# Substitutions in a minibinder designed against FbpC

The starting design is an 86-residue helical minibinder modeled against FbpC, a putative ATP-binding protein of a bacterial ABC transporter. All structures and outcomes here are computed, so every statement about binding is a prediction rather than a measurement.

Target sequence: MFLNVESVSVRYGHRTARAAVDAVSIGLAAGEIGVLLGPSGCGKTSLLRAVAGLERAAAGRITMAGRTLSDAAAGLHLAPETRRVGMVFQDYALFPHLTVAENVGFGLKALPRAEREARIAAMLALVGLGHAARRAPHQLSGGQQQRIALARALAPRPELLLLDEPFSSLDADLRESLAQELRTILKDSGTTALLVTHDQLEAFALGDVVGVMHDGRLEQWADPYTLYHRPASRFVAGFIGHGVFAPARVAADGGRPALQTPLGALAGTAECPLPGAFPGDDCELLLRADDVVHDDTSPVKACIERKAFRGAEFLYTLRLAGGERLLAHVPSHHDHAIGEWIGIRAEVDHLVTFPREAAR

Starting design: RKDDDDDEFDKVDIKDLERLLKRIQKNFDDDDTKYYVVKYAQKVKEQGDEELIKFLKEIIRLAIEEADDPEYKEFYEQIFLDVFFF

This is the structural model for those sequences.
């Protein structure tokens, strides 16, 4: 592993109930892009800052390219400026009194003038802003400022690039395309990167490996496909995508094992066998909005409690007769009223189940 | 706004940095303060004086510790990472 984070903890203030980061382990290969995802306050920024050396690790060890950056047990904390990392902060932190070219070349003053000017030009070309070299930051859009911050961070040829919510100040419709563009830039430069975001679309567009964090702990560290289709915990399953949980039980249906759900009996497949190891055979079934379809012929009816227009489809919040709530995507040309009961059925390729959680 | 005047600026000494520290303590989100921080960081690094570098690093570290505003904190952290990268 090029970057190795080993059981790292970060604490602020007292040693009371919970660390901001609690024994998190991640690794990145050279040229790999890792993304930390999770709700606000889950510890993802604190972990990123610990890798940068801007926060001390209370426990654990961080190594990069065979060098130890942090080792809490040994009392080792390499100063941030010696770690050979670049950083793009959430607010970009561009120097407002410097031109675009001066921002990008800020850390290059030790280079000969000709080499510095060539590097600045190359970095501006890389981010598609070669024509903007003499402009001031305030003359640029947020997306252009983000690209200048990226160019500045890459200019000194860091061994690792760290990005803290680099798209958070941009329009939501631009974030996925900019994440794809950033991925291309990083891959073309061969740069290893660790990025923090709360946006799943950014994470899946950008990351080779994605980690889901919750309450200071890492729930899963896997490629996007595995996070989505094989979530390691109930939290990941509910956090990724538009997922809800339905109560379920493994029981016989016509003499054959089936998963009994509020939507009817669901059969297992060879790729996704029925769960059989839960106490009392009780479990929870993950149902995403795409797993529930409108079907006028179904005996299972649900009441529309909320609907949200998404363009080509509605996102419905449905309530079953038993009180269970589900989500469904329905094509927008099928516009049903709030309070209307419609037929629904489950349409799932794979059954993702978890043990029944205790009532709170 | 004159780029040529910046190239002719005199050497930065300990008294300049002491004034910078007082300015940061009084009004650390001021545009003029940010201007001097960037200018002095570049000059001190060019001069190569280890004692001035150490003092400037401490000034920036104190500014980071005192910052309530994330944007202000990130400004000083970016200077720390970019100027002192090596």
């Amino acid at each position: 592993m090029f970057l190795n984070v080993e059981s790292v903890s970060v604490r602020y203030g007292h040693r009371t109930a919970r660390a901001a980061v609690d024994a998190v382990s991640i690794g990145l290969a050279a040229g790999e892009i890792g993304v930390l995802l999770g709700p606000s306050g889950c510890g993802k920024t604190s972990l990123l800052r610990a890798v940068a050396g801007l926060e001390r690790a209370a426990a654990g060890r961080i190594t990069m390219a065979g060098r130890t950056l942090s080792d809490a047990a040994a009392g080792l904390h390499l100063a941030p400026e010696t770690r050979r990392v670049g950083m793009v902060f959430q607010d970009y932190a561009l120097f407002p009194h410097l031109t675009v070219a001066e921002n990008v070349g800020f850390g290059l003053k030790a280079l000969p003038r000709a080499e510095r000017e060539a590097r600045i030009a190359a970095m501006l070309a890389l981010v598609g802003l070669g024509h903007a070299a003499r402009r001031a930051p305030h003359q640029l859009s947020g997306g252009q400022q983000q690209r200048i911050a990226l160019a500045r961070a890459l200019a000194p040829r860091p061994e690792l690039l760290l990005l803290d919510e680099p798209f958070s100040s941009l329009d939501a419709d631009l974030r996925e395309s900019l994440a794809q563009e950033l991925r291309t830039i990083l891959k073309d430069s061969g740069t290893t990167a660790l990025l923090v975001t709360h946006d799943q679309l950014e994470a899946f567009a950008l990351g080779d490996v994605v980690g889901v964090m919750h309450d200071g702990r890492l729930e899963q560290w896997a490629d996007p496909y595995t996070l989505y289709h094989r979530p390691a915990s109930r939290f990941v399953a509910g956090f990724i995508g538009h997922g809800v949980f339905a109560p379920a039980r493994v029981a016989a249906d016509g003499g054959r094992p089936a998963l009994q759900t509020p939507l009817g009996a669901l059969a297992g497949t060879a790729e996704c066998p029925l769960p059989g190891a839960f106490p009392g055979d009780d479990c929870e079934l993950l149902l995403r909005a795409d797993d529930v379809v409108h079907d006028d012929t179904s005996p299972v009816k649900a009441c529309i409690e909320r609907k949200a227009f998404r363009g080509a489809e509605f996102l419905y919040t449905l309530r079953l007769a038993g009180g269970e709530r589900l989500l469904a995507h329905v094509p927008s040309h099928h516009d049903h009223a709030i309070g209307e009961w419609i037929g629904i059925r489950a349409e799932v390729d794979h059954l993702v189940t978890f043990p029944r959680e205790a009532a709170r | 706004r004159k780029d040529d005047d910046d190239d002719e600026f005199d050497k930065v000494d300990i008294k300049d940095l002491e004034r910078l520290l007082k300015r940061i303590q009084k009004n650390f989100d001021d545009d003029d303060t940010k201007y001097y921080v960037v200018k002095y960081a570049q000059k001190v690094k060019e001069q190569g004086d280890e004692e001035l570098i150490k003092f400037l690093k401490e000034i920036i570290r104190l500014a980071i510790e005192e910052a309530d505003d994330p944007e202000y904190k990130e400004f000083y952290e970016q200077i720390f990472l970019d100027v002192f990268f090596f």

The binder sits mainly on its fifth helix, where Glu74, Phe75, Glu77, Gln78, Ile79 and Leu81 cover a largely hydrophobic target surface that includes Met87, Phe89 and Phe95. Binder Glu77 and Asp82 form salt bridges with target Arg49 and Arg152, respectively. From helix 3, Tyr35, Val38 and Gln42 meet the target loops bearing His97, Leu98 and Phe106, while Phe85 in the binder's tail lies against target Arg84 and Pro156. Each mutant carries substitutions in the binder and is built from, and compared with, the best design so far.

1. Gln42Met makes the binder far more likely to bind, by the model. In helix 3, the glutamine touches only target Phe106, whereas methionine also reaches Leu98 and Lys109. A flexible, nonpolar side chain probably suits this hydrophobic patch better than an amide does. The gain comes despite the loss of the salt bridge from binder Glu46 to target Lys109, and Met42 is carried forward.

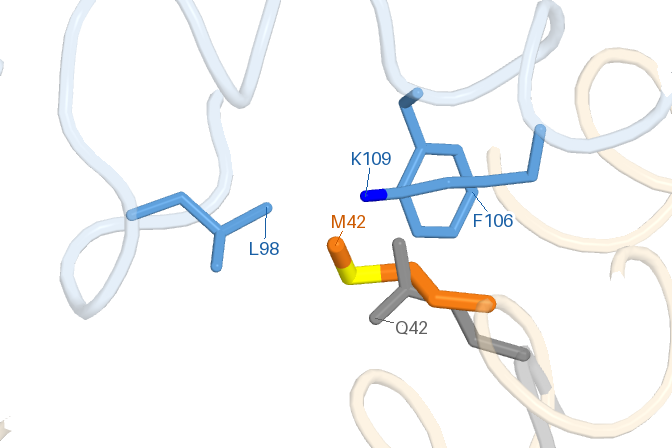
Gln42Met beside target Leu98, Phe106 and Lys109, with the old side chain in gray, the new one in orange and target residues in blue. Here and below, any dashes link polar atoms that lie close in one sampled model; the text counts only contacts that most of the models share.

2. With Leu81Val and Phe84Val in helix 5, the mutant ranks far worse. Leu81 rests on target Pro80, Met87 and Phe89, but the shorter valine touches only Leu54. Val84 loses the phenylalanine's contact with target Glu81. Reduced packing is a plausible cause, although the two substitutions cannot be judged separately. Neither is kept.

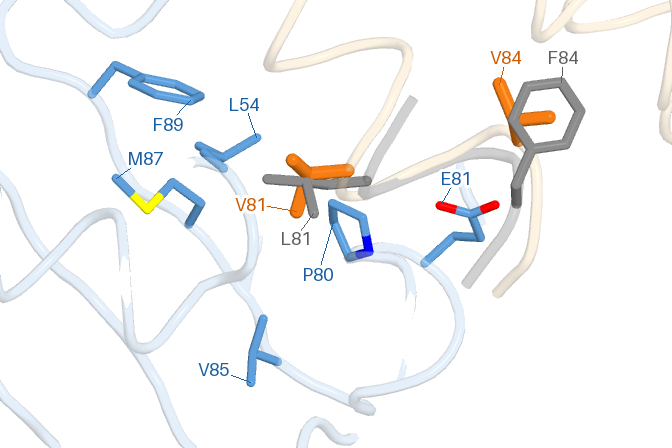
Leu81Val and Phe84Val, shown with target Leu54, Pro80, Glu81, Met87 and Phe89.

3. The pair Gln78Leu and Phe85Leu comes out behind in the prediction and is dropped. In the middle of helix 5, Gln78 packs against target Phe89, Ala93 and Phe95 while hydrogen bonding to Arg152 and the backbone of Met87. Leucine retains much of the packing but cannot make those bonds. In the tail, Leu85 keeps target Arg84 and Pro156 but loses Val85 and Pro158. Either loss could contribute.

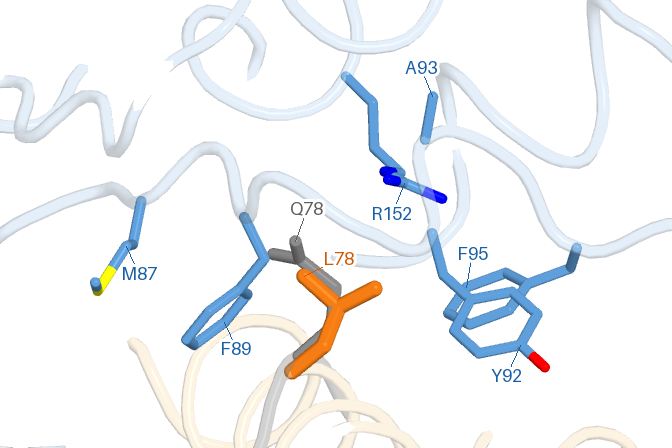
Gln78Leu among target Met87, Phe89, Ala93, Phe95 and Arg152.

4. Tyr35Gln leaves the design less likely to bind, by the model. This helix 3 position lies against target His97, and glutamine preserves the contact and adds a hydrogen bond. The result suggests that a broad aromatic face is worth more beside the histidine ring than the new polar interaction. Tyr35 stays.

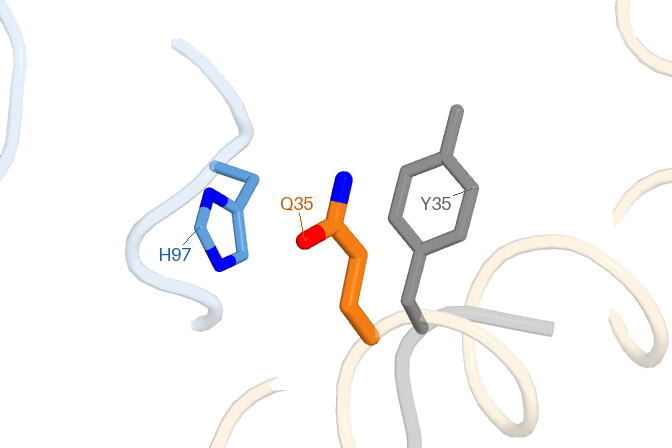
Tyr35Gln next to target His97.

5. Combining Glu74His with Phe80Leu gives a mutant that ranks better. Glu74, in helix 5, places a negative charge near target Asp91 and Asp164. Histidine removes that charge, keeps the contact with target Phe89, and both touches and hydrogen bonds to Asp91. Further along the helix, Leu80 stays against target Glu81 but gives up Pro80. Relief of repulsion is an attractive explanation, though its effect is not isolated. Both substitutions enter the best design so far.

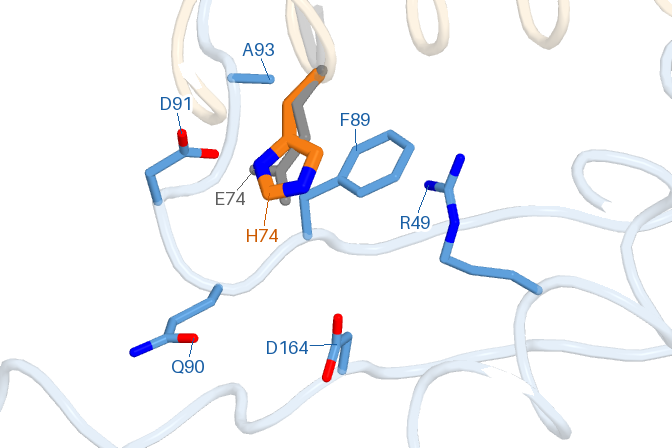
Glu74His with target Phe89, Asp91 and Asp164 among the surrounding residues.

6. Lys57Pro together with Phe84Leu ranks about the same. Proline in helix 4 still touches target Glu81 but lacks the lysine's salt bridge to it, and Leu84 has no lasting contact with the target. These interactions around Glu81 appear dispensable, at least in this combination. The substitutions are not retained.

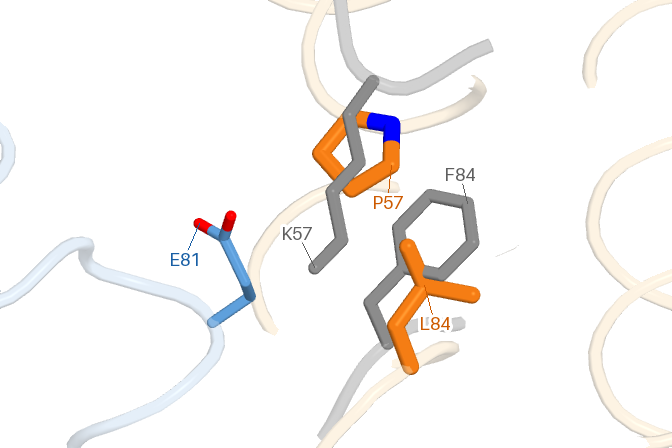
Lys57Pro and Phe84Leu near target Glu81.

7. The mutant bearing His74Phe and Gln78Met falls far behind in the prediction. Phe74 keeps the contact with target Phe89 but loses Asp91. Met78 lies against target Phe89, Phe95 and Arg152, without the glutamine's hydrogen bonds or its contact with Ala93. Both substitutions strip polar groups from positions where the target offers bonding partners, which probably accounts for the decline. His74 and Gln78 remain.

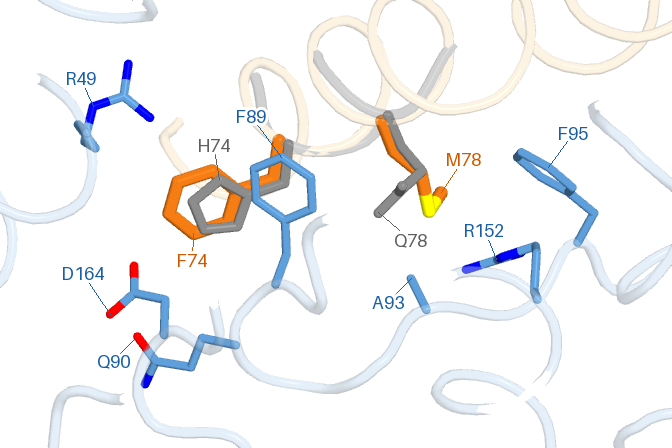
Gln78Met and His74Phe, with target Phe89, Ala93, Phe95, Arg152 and Asp164.

8. Phe75Tyr with Asp82Ala leaves the prediction essentially level. Both lie in helix 5, where tyrosine meets target Phe95 as phenylalanine does. Ala82 still touches target Phe106, but the salt bridge to Arg152 disappears, as does the hydrogen bond from binder Gln78 to that arginine. These polar links to Arg152 seem not to be essential here. The best design so far is unchanged.

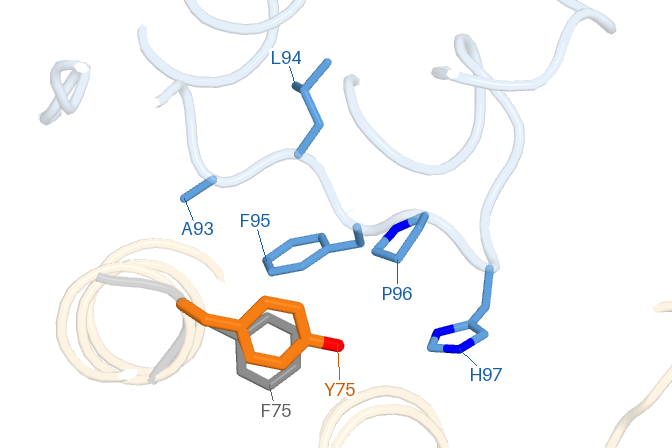
Phe75Tyr beside target Phe95 and its neighbors Ala93, Leu94, Pro96 and His97.

9. When Glu77Leu is paired with Phe84Leu, the design ranks worse. Leu77, in helix 5, maintains the glutamate's packing against target Leu54 and Phe89 but forfeits the salt bridge with Arg49. Leu84 this time touches target Glu81. Since Phe84Leu is also present in the neutral mutant 6, the missing salt bridge is the likelier cause. The pair is discarded.

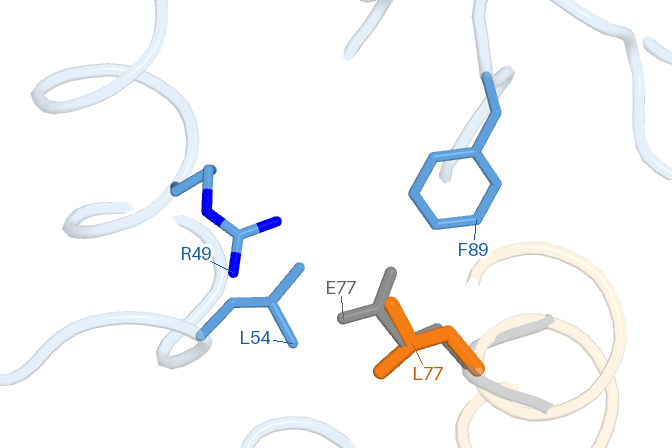
Glu77Leu facing target Arg49, Leu54 and Phe89.

10. With Leu21Lys and Val83Gly, the binder is more likely to bind, by the model. Position 21, in helix 2, has no persistent target contact as either residue. Near the end of helix 5, Val83 rests on target Phe106, which glycine only grazes. Binder Lys45 picks up a contact with target Ala110, but the contacts offer no clear explanation for the gain. Both substitutions are carried forward.

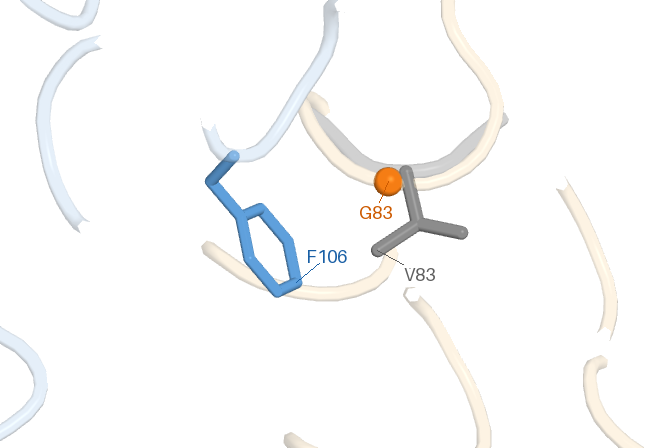
Val83Gly beside target Phe106.

11. Glu77Tyr plus Phe85Trp comes out behind in the prediction and is set aside. Tyr77 lies against target Leu54 and Phe89 without the salt bridge to Arg49, although binder His74 now hydrogen bonds to that arginine. Trp85 keeps the tail's contacts with target Arg84, Pro156 and Pro158 and adds Val85. As in mutant 9, the decline accompanies loss of the negative charge at position 77, but a cost from the bulkier tryptophan cannot be excluded.

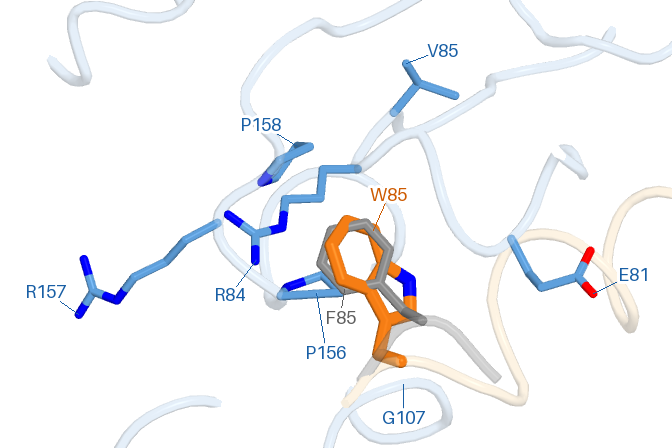
Phe85Trp among target Arg84, Val85, Pro156 and Pro158.

12. On its own, Phe75Tyr makes no appreciable difference to the ranking. Either ring rests on target Phe95, so the added hydroxyl seems to be tolerated without benefit. This agrees with mutant 8 and suggests that Asp82Ala is close to neutral there too. Phe75 is retained.

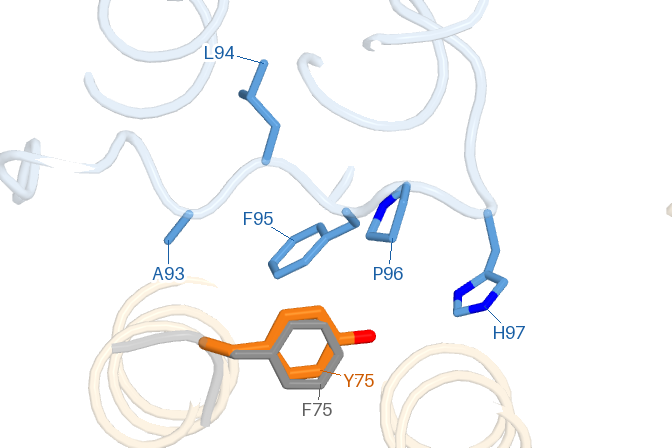
Phe75Tyr with the target stretch from Ala93 to His97, including Phe95.

13. Arg61Tyr and Leu81Ile together come out roughly even in the prediction. In helix 4, tyrosine replaces the arginine's salt bridge to target Glu81 with a hydrogen bond. Ile81 trades target Pro80 and Phe89 for Leu54 while holding on to Met87. The valine of mutant 2 loses Met87, so a side chain of leucine's size may matter more than its exact shape. Neither substitution is adopted.

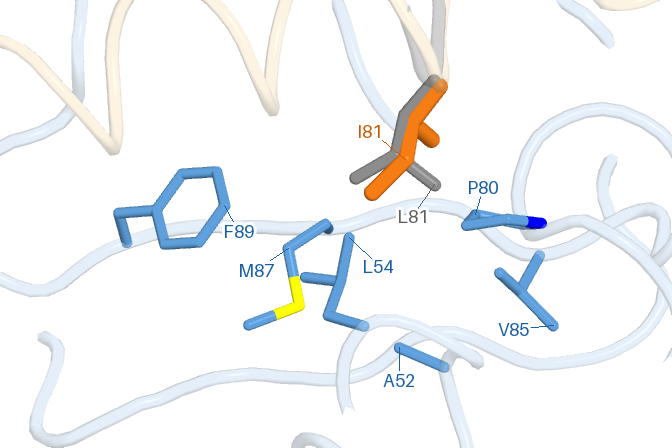
Leu81Ile amid target Leu54, Pro80, Met87 and Phe89.

14. The single substitution Gln78Ser ranks worse. Serine still hydrogen bonds to target Arg152 and touches Phe95, but it no longer reaches Phe89, Ala93 or the Met87 backbone. Binder Asp82 takes up a hydrogen bond to that backbone, without rescuing the outcome. Taken with the leucine and methionine mutants, this suggests that the site needs both length and a polar tip. Gln78 stays.

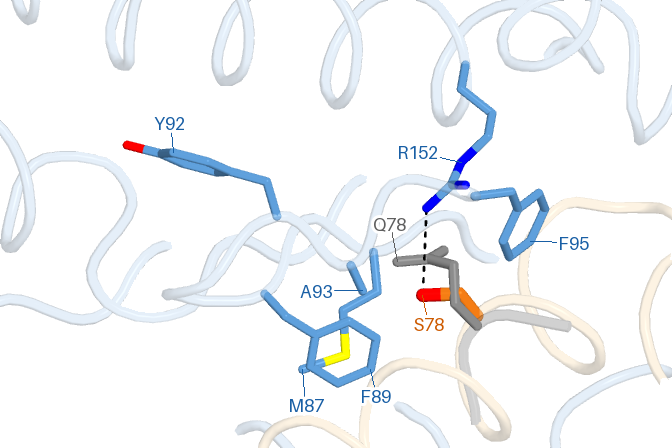
Gln78Ser surrounded by target Met87, Phe89, Ala93, Phe95 and Arg152.

15. After Phe86Glu, the binder is about as likely to bind as before, by the model. The terminal phenylalanine lies against target Leu108, Leu111 and Pro156, whereas glutamate touches Arg84 instead. Binder Asp82 gains hydrogen bonds to the backbone of target Val85 and Met87, which may offset the lost hydrophobic contact. The substitution is not kept.

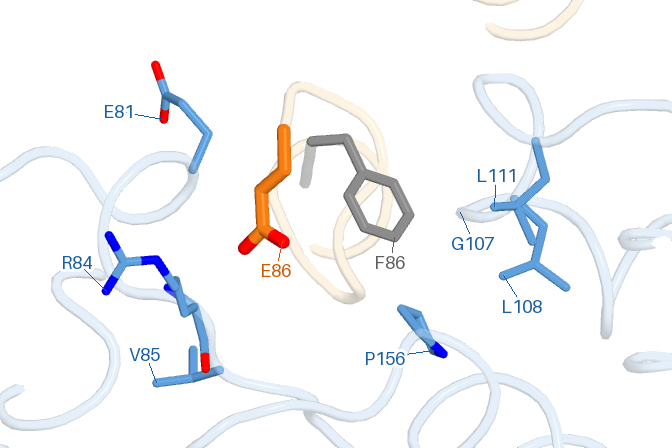
Phe86Glu with target Arg84, Leu108, Leu111 and Pro156.

16. The combination of Val38Ile and Leu80Thr ranks neither better nor worse. In helix 3, Ile38 keeps target Phe95 and Leu98 and exchanges Phe106 for His97. Thr80 touches target Glu81 as leucine does, while the salt bridge from binder Arg61 to that residue is lost. Largely preserved packing is consistent with the level result, and the best design so far stands.

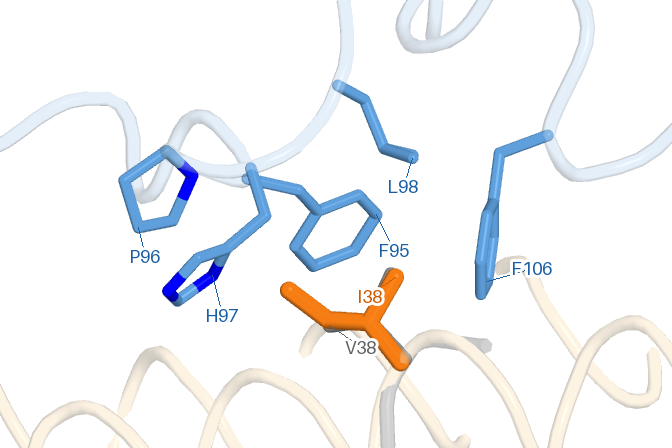
Val38Ile against the target region containing Phe95, His97, Leu98 and Phe106.

## The final design

The best design overall is mutant 10, which carries Leu21Lys, Gln42Met, Glu74His, Phe80Leu and Val83Gly. It ranks far better than the starting design, and its interface is predicted with confidence.

Final sequence: RKDDDDDEFDKVDIKDLERLKKRIQKNFDDDDTKYYVVKYAMKVKEQGDEELIKFLKEIIRLAIEEADDPEYKHFYEQILLDGFFF

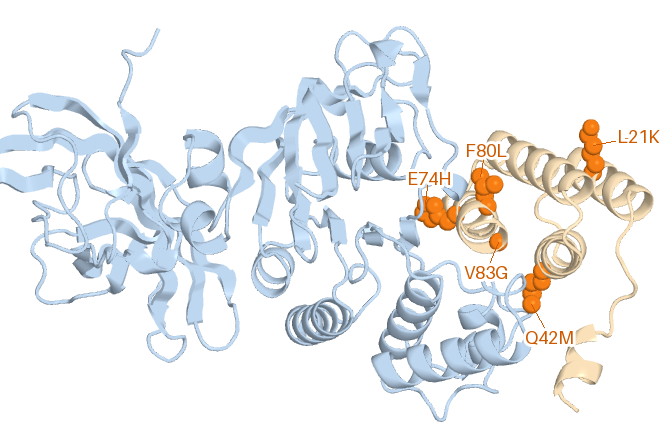
The final complex, with the target in pale blue, the binder in pale orange and side chains that differ from the start as orange spheres.

## What the predictions favor

Binder helices 3 and 5 carry the interface. On helix 3, the predictions favor methionine at position 42, against target Leu98, Phe106 and Lys109, and tyrosine over glutamine at 35, against His97. Valine or isoleucine appears to serve at 38.

On helix 5, they favor packing combined with matched polar groups. Glutamine at 78 fills the space beside target Phe89 and Phe95 while bonding to the Met87 backbone and Arg152. Paired substitutions point, less directly, to histidine at 74 beside target Asp91, glutamate at 77 opposite Arg49, and leucine or isoleucine at 81 on Met87. Either phenylalanine or tyrosine suits position 75. Positions 57, 61, 80, 82 and 86 seem more permissive, and no side chain is needed at 83 in the final design.

The choices to avoid are a short or purely hydrophobic residue at 78 and, on more tentative evidence, an acidic or purely hydrophobic residue at 74, loss of the charge at 77, and shrinking positions 81 and 84 together. Added hydrophobicity is predicted to help at the target's Leu98 and Phe106 patch, but not where it displaces the polar contacts of helix 5.